# Side-chain replacements in an antibody Fv modelled against a carbohydrate-binding protein

The target is a gammaproteobacterial carbohydrate-binding protein, or one domain of it: MSVLLGAIELPGDLRWADEFAWGPVASQVEVACNGALWVEESAQLAGRPITLESGTDAYGHWAVVSRQTVEALWTLASAPLAAPLVLVLEDGRTFNVRFRHGDGAALEATPIVHIAPHVAGDLYHITIRLLQV

The starting binder is an antibody Fv: VH: DVQLQESGPSLVKPSQTLSLTCSVTGDSGSFNSMSWIRKFPGNRLEYMGYVTYDGQTDYNPSLKSRISITRDTSKNQYYLDLNSVTTEDTATYYCANFPLSYWGQGTLVTVSA VL: DIVLTQSPATLSVTPGNSVSLSCRASQSIGQLLHWYQQKSHESPRLLIKFASSLESGIPSRFSGSGSGTDFTLSINSVETEDFGMYFCQQVLQYPFTFGGGTKLEIK

Folding the sequences together gives this model.
């Protein structure tokens, strides 16, 4: 099954690079005046990063997209809108997301072959940085 | 190959609930989501809402209080319920995947007393 | 909601001639616009994605252009099977609204 982000269909083999790199429990530990530990914890309910990426291995490129798809993603990432997008992963898991800015560009795209003039069918590696809301 | 087919009653009385079924046959694989769209007399199209593979829904705000879209993955079927219908809900109803590449044939539903 | 305005409402053309159909968005949508064709007694058919990308199986006489708020569907050398309704749809933000349609009919 492919990946769907808003109205944009993406390759189903995009890798969720930070799937298990997020802490679902916020924890703060302090030392009280009497020397005891004081622990405060709560569940994190939003803000999970979802970084999707294509790549290259010894067997070739995977999860690459056309230049047209990159341009559609760019338009979507550049929209000055507050409304979340729906992300449907290849296994059917669904998230409400926004593009994530601040720890890198929300969208990075690098052509597989550096050719000019650029055409709609040129293929790109992508990184898409999203934030669960 | 892949076929979508709407089914349900063609006549519904005002104030009742319109209930339609979308059946998927053929080698479709799994769709990310299924949408419902309707075409009014006069050829105006309205995007009504969708349900995702894992059951998340989003509805056109114009319909949000009256609409429910659900799915049964074991039957590969999708359902539309529209409550409290009026004659203004008379339309041809379509199911379609998203993005809208596969459409059902459509079913005309008339709302009249 | 983003409003799409299609013009003209009806366009009469002699087969063999070329036509252009207009779709205007109430706000910039970049290139996030699709075009559909609907013939009598048929379901809509996706023609063009993202303003200019021709769907597989669609004749090359169809083309799309535009970005931002103004979009055009062009049909070079209209054929008899091309008559019917044409709709644009924005896919920037939910709900993914449609234009009011243009009827292409024989002159």

Heavy- and light-chain residues carry the prefixes H: and L:, target residues carry none, and numbering is sequential along each chain. The heavy chain meets the target's N-terminus and the strands and turn spanning V88 to N96. The light chain lies against the helix from Q68 to L76 and reaches A7 and I8.

All structures and binding outcomes here are computed, and none has been measured. Each variant is compared with the reference, the best design so far, which is initially the starting Fv.

## 1. Positions H:54, H:98 and L:96

This variant combines H:D54Q, H:F98T and L:F96V. In CDR-H2, H:D54 lies against G92 and R93 and hydrogen-bonds to T94. In CDR-H3, H:F98 contacts L4 and A7, while L:F96 has no consistent partner.

Together the replacements are predicted to strongly disfavor binding, and no reliable complex emerges. Losing a charge and two rings may remove both polar and hydrophobic support.

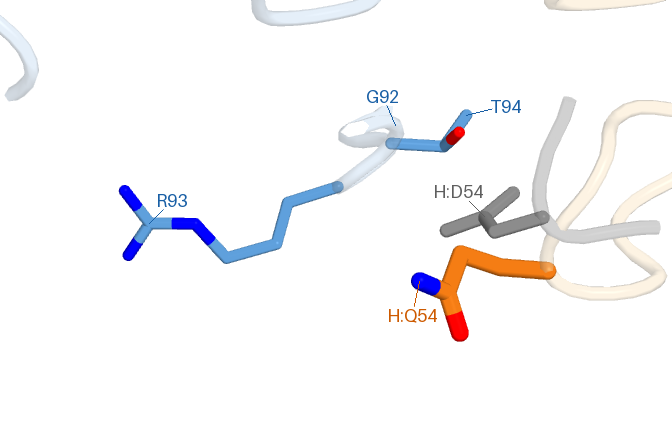
H:D54Q near G92, R93 and T94, with the old side chain gray, the new one orange and target residues blue. The close-ups each come from a single predicted structure, whose polar contacts are dashed; the text counts only contacts that most of the models share.

## 2. Positions H:32 and H:98

H:N32D accompanies H:F98Q. H:N32, in CDR-H1, hydrogen-bonds to S2 and touches M1, L4 and V88; H:F98 covers L4 and A7.

The modelled complex seems much more loosely bound. H:D32 disengages, H:Q98 only grazes L4, and several CDR-H2 contacts vanish, although H:Y50 gains V86. A carboxylate and an amide probably suit this largely nonpolar patch poorly.

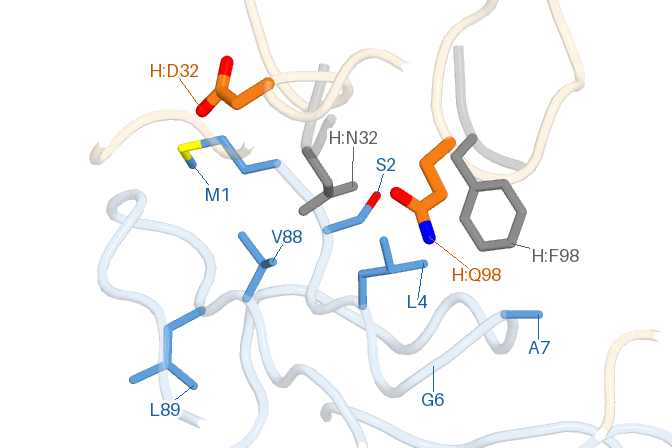
H:N32D and H:F98Q with M1, S2, L4, A7 and V88.

## 3. Positions L:27, L:31 and L:96

The replacements are L:Q27M, L:Q31Y and L:F96I. Only L:Q31, in CDR-L1, steadily engages the target, hydrogen-bonding to T75 and the E71 backbone.

This set is expected to weaken the complex greatly, and its placement becomes uncertain. Tyrosine may be too bulky to reproduce the amide's bonds to the helix, though the other replacements could contribute.

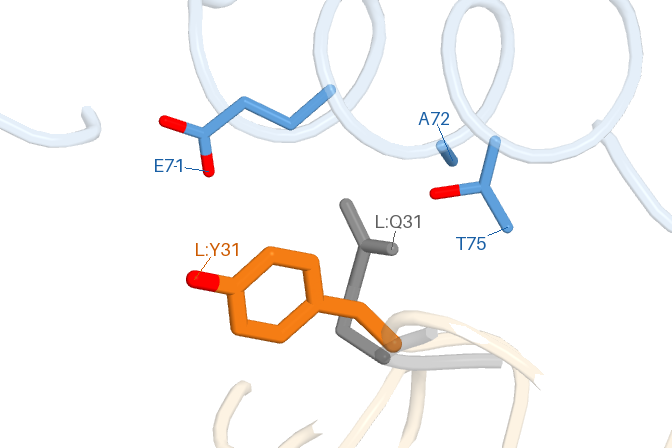
L:Q31Y beside E71, A72 and T75.

## 4. Positions H:56 and L:92

H:Q56E is paired with L:L92W. H:Q56 rests on T94 and hydrogen-bonds to N96, whereas L:L92, in CDR-L3, brushes L76 and A79.

Introducing the pair sharply lowers predicted binding, leaving no dependable structure. The added charge may be unwelcome against the strand, or tryptophan too large beside the helix.

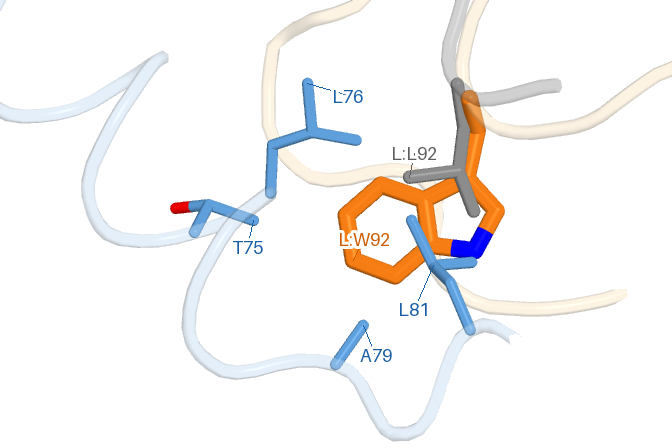
L:L92W near T75, L76, A79 and L81.

## 5. Positions H:56, L:32 and L:52

Here H:Q56Y joins L:L32N and L:S52Y. H:Q56 engages T94 and N96, L:L32 sits against A72, T75 and L76, and L:S52, in CDR-L2, skims Q68.

In prediction, the variant falls far below the reference, with no settled binding mode. Placing a polar asparagine on the helix's hydrophobic face is one plausible cause.

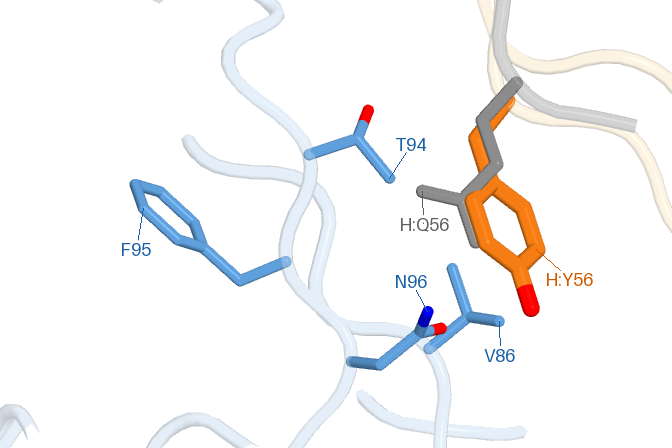
H:Q56Y, laid onto the reference pose, with V86, T94, F95 and N96.

## 6. Positions H:30, H:98 and L:30

This variant carries H:S30A, H:F98W and L:G30K. H:S30 and L:G30 lightly touch M1 and T75, respectively, and H:F98 lies on L4 and A7.

As modelled, the combination appears to impair binding severely and gives no trustworthy arrangement. Tryptophan may crowd the N-terminal segment, and replacing glycine may strain CDR-L1.

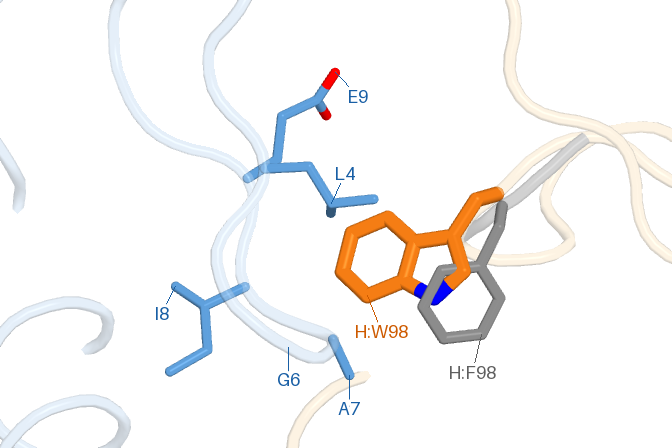
H:F98W, laid onto the reference pose, near L4, G6, A7, I8 and E9.

## 7. Positions H:54, L:31 and L:92

H:D54E, L:Q31N and L:L92F are introduced together. H:D54 engages G92 to T94, L:Q31 bonds to E71 and T75, and L:L92 makes glancing contact with L76 and A79.

The set is predicted to favor binding and becomes the reference. H:E54 keeps its neighbors and the T94 backbone bond, losing the side-chain bond. L:N31 bonds to the backbone of Q68 and A72 and contacts E71, while L:F92 settles on T75 and L76. Elsewhere, H:P99 gains E9, L:L32 gains I8, and L:S53 loses its hydrogen bond to Q68. The shorter amide and broader ring may seat the light chain more closely, but no single replacement can be credited.

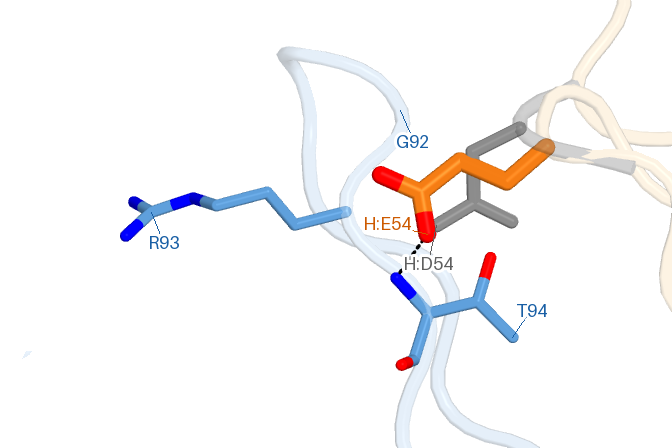
H:D54E against G92, R93 and T94.

## 8. Positions L:52, L:91 and L:92

The replacements are L:S52Q, L:V91Q and L:F92V. L:S52 grazes Q68, L:V91 contacts A7, and L:F92 covers T75 and L76.

The computed complex seems far looser, with no well-defined orientation. One CDR-L3 position turns polar and its neighbor shrinks, which probably erodes hydrophobic packing.

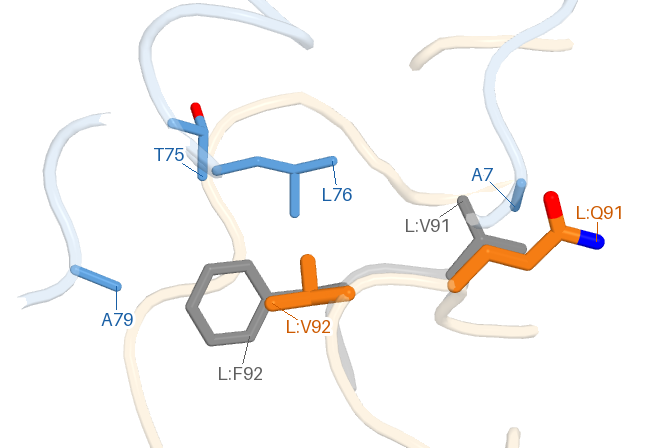
L:F92V and L:V91Q with A7, T75, L76 and A79.

## 9. Positions H:98 and L:96

H:F98M is combined with L:F96Y. In the reference, both phenylalanines touch A7, and H:F98 also touches L4.

The pair is expected to strengthen the complex and is carried forward into a new reference. Both residues retain those contacts, and L:F50 gains T69. Flexible, nonpolar methionine may fit more comfortably than a ring, but the contacts explain little, and the tyrosine could equally be responsible.

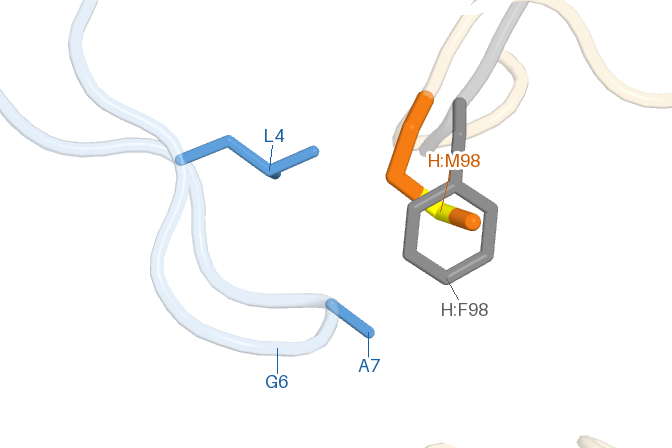
H:F98M beside L4, G6 and A7.

## 10. Positions L:52 and L:53

L:S52D and L:S53Y alter adjacent CDR-L2 serines. L:S53 rests against Q68, which L:S52 scarcely reaches.

Introducing them leaves predicted binding essentially intact, so the reference stays. L:D52 hydrogen-bonds to Q68 and L:Y53 lies against it, while L:F50 loses T69. A bond at this probably exposed edge may do little more than replace one to water.

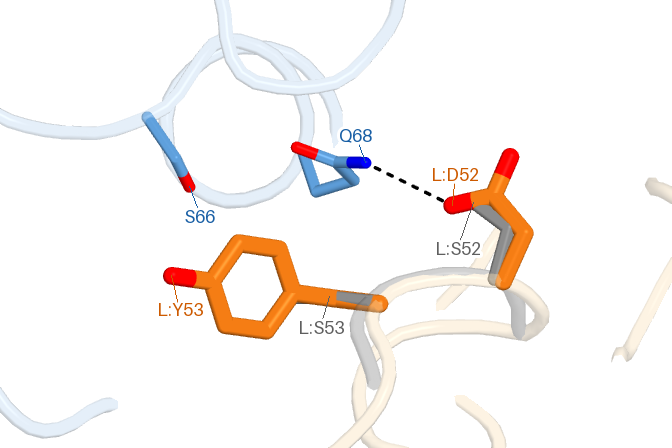
L:S53Y and L:S52D near S66 and Q68.

## 11. Positions L:52, L:53 and L:92

This variant combines L:S52L, L:S53Q and L:F92M. The serines adjoin Q68, and L:F92 spans T75 and L76.

Its predicted binding roughly matches the reference, which is retained. L:L52 and L:Q53 contact Q68, L:Q53 bonds to S66, and the L:F50 backbone bonds to Q68. L:M92 keeps T75 but loses L76. Gains and losses may cancel, or each may be minor.

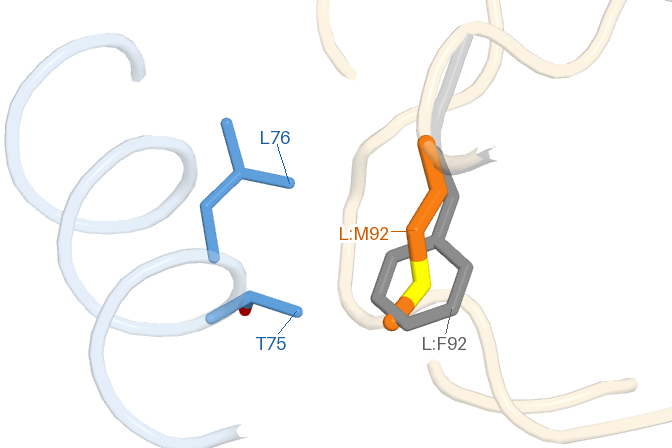
L:F92M beside T75 and L76.

## 12. Positions L:32 and L:92

L:L32F accompanies L:F92I. L:L32 sits among I8, A72, T75 and L76, sharing the last two with L:F92.

The modelled pair appears to impair binding greatly. L:F32 keeps the same partners, but L:I92 hardly reaches the helix. L:N31 loses E71 and its Q68 bond, and H:P99 loses E9, although L:S53 bonds to Q68. A larger L:32 may push the helix away, while branched isoleucine may cover it poorly.

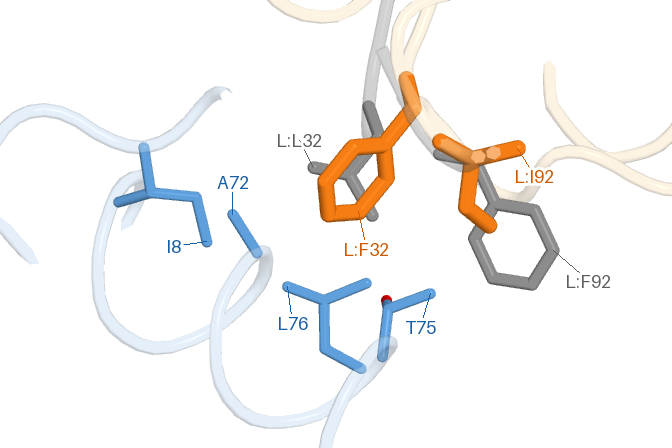
L:L32F and L:F92I with I8, A72, T75 and L76.

## 13. Positions H:32, H:56 and H:99

The replacements are H:N32L, H:Q56L and H:P99T. H:N32 bonds to S2 amid M1, L4 and V88, H:Q56 engages T94 and N96, and H:P99 touches E9.

Their predicted influence on binding is roughly neutral, and they are not kept. H:L32 disengages, H:L56 retains only T94, and H:T99 makes only faint contacts. H:M98 loses A7 and L:F50 loses T69, but H:F31 gains D91 and G92, and H:Y50 gains V86. This new packing may compensate, and the two amides' hydrogen bonds appear dispensable here.

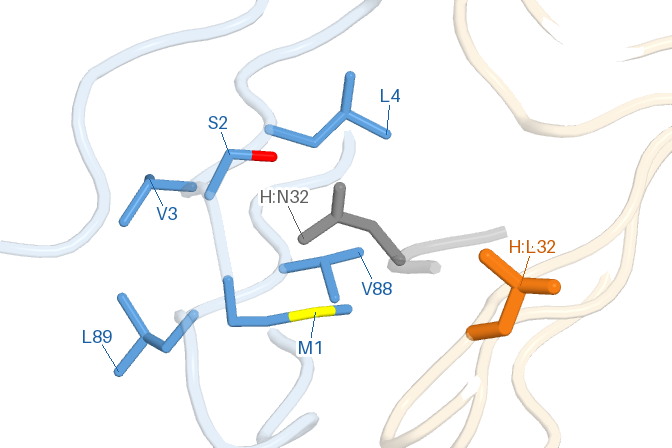
H:N32L near M1, S2, L4 and V88.

## 14. Positions H:50 and L:30

H:Y50L is paired with L:G30F. The original residues only brush V86 and T75, respectively.

The predicted complex seems much more loosely bound. L:F30 presses on T75, but H:L50 has no consistent contact. H:N32 loses its bond to the S2 backbone, and L:N31 loses E71 and its Q68 bond. The original residues may matter chiefly for positioning their loops.

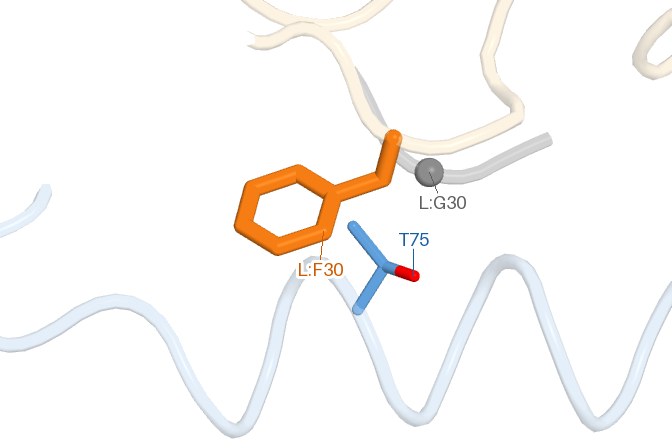
L:G30F next to T75.

## 15. Positions L:29 and L:31

L:I29D and L:N31Y both fall in CDR-L1. L:I29 skims T75, while L:N31 contacts E71 and bonds to the backbone of Q68 and A72.

The pair is expected to weaken the complex substantially. L:D29 still skims T75, but L:Y31 keeps only E71, and L:F50 loses Q68 and T69, although L:F92 gains A79. Tyrosine probably cannot nestle against the backbone, and aspartate may unsettle a position that usually anchors the loop inward.

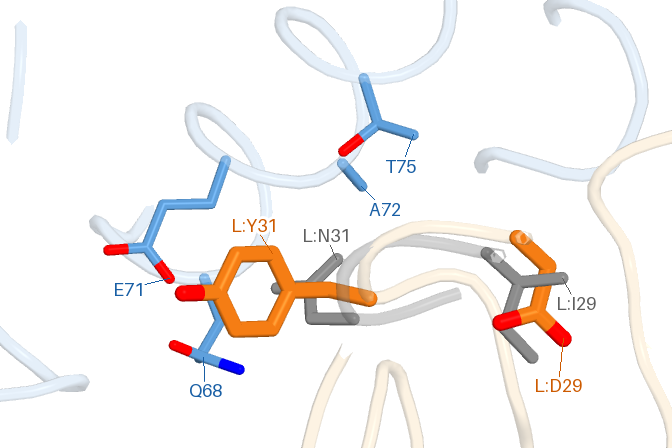
L:N31Y and L:I29D with Q68, E71, A72 and T75.

## 16. Positions H:99, L:30 and L:31

This variant carries H:P99Y, L:G30D and L:N31V. H:P99 contacts E9, L:G30 grazes T75, and L:N31 bonds to the helix backbone.

Introducing the set sharply lowers predicted binding, and no reliable complex forms. Valine cannot make side-chain hydrogen bonds, and replacing the proline and glycine may reshape both loops.

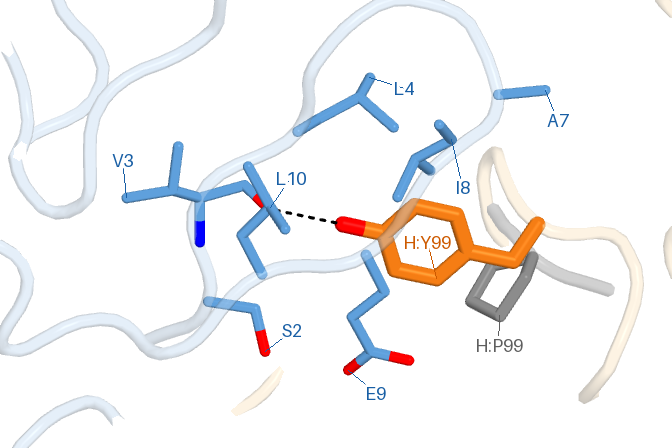
H:P99Y near L4, A7, I8 and E9.

## The resulting design and what the predictions favor

The best design is variant 9, which carries H:D54E, H:F98M, L:Q31N, L:L92F and L:F96Y. It has a confidently modelled interface and is predicted to bind far better than the starting Fv.

Its sequence is: VH: DVQLQESGPSLVKPSQTLSLTCSVTGDSGSFNSMSWIRKFPGNRLEYMGYVTYEGQTDYNPSLKSRISITRDTSKNQYYLDLNSVTTEDTATYYCANMPLSYWGQGTLVTVSA VL: DIVLTQSPATLSVTPGNSVSLSCRASQSIGNLLHWYQQKSHESPRLLIKFASSLESGIPSRFSGSGSGTDFTLSINSVETEDFGMYFCQQVFQYPYTFGGGTKLEIK

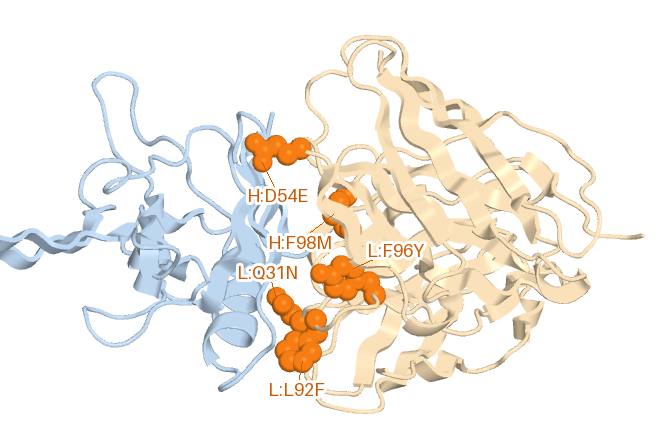
The whole final complex, with the target pale blue, the binder pale orange and side chains that differ from the start as orange spheres.

Because replacements always come in groups, preferences at single positions remain inferences. Along the helix, the predictions favor a short amide at L:31 for backbone hydrogen bonds, leucine at L:32, and phenylalanine at L:92, where methionine is tolerated. L:F50 completes this surface against I8, Q68, T69 and A72.

Around L4 and A7, they favor a flexible nonpolar residue at H:98, valine at L:91 and an aromatic ring at L:96. Across G92 to T94, they favor an acidic residue at H:54 that can bond to the backbone. H:N32 and H:Q56 supply further hydrogen bonds, though one variant tolerates leucine at both, and extra contacts from L:52 and L:53 bring no clear predicted gain.

The features to avoid, all seen only in variants with poor predicted binding, are replacement of L:G30, tyrosine or valine at L:31, and asparagine or phenylalanine at L:32. The same holds for tryptophan or β-branched residues at L:92, polar residues or tryptophan at H:98, and negative charge at H:32 or H:56.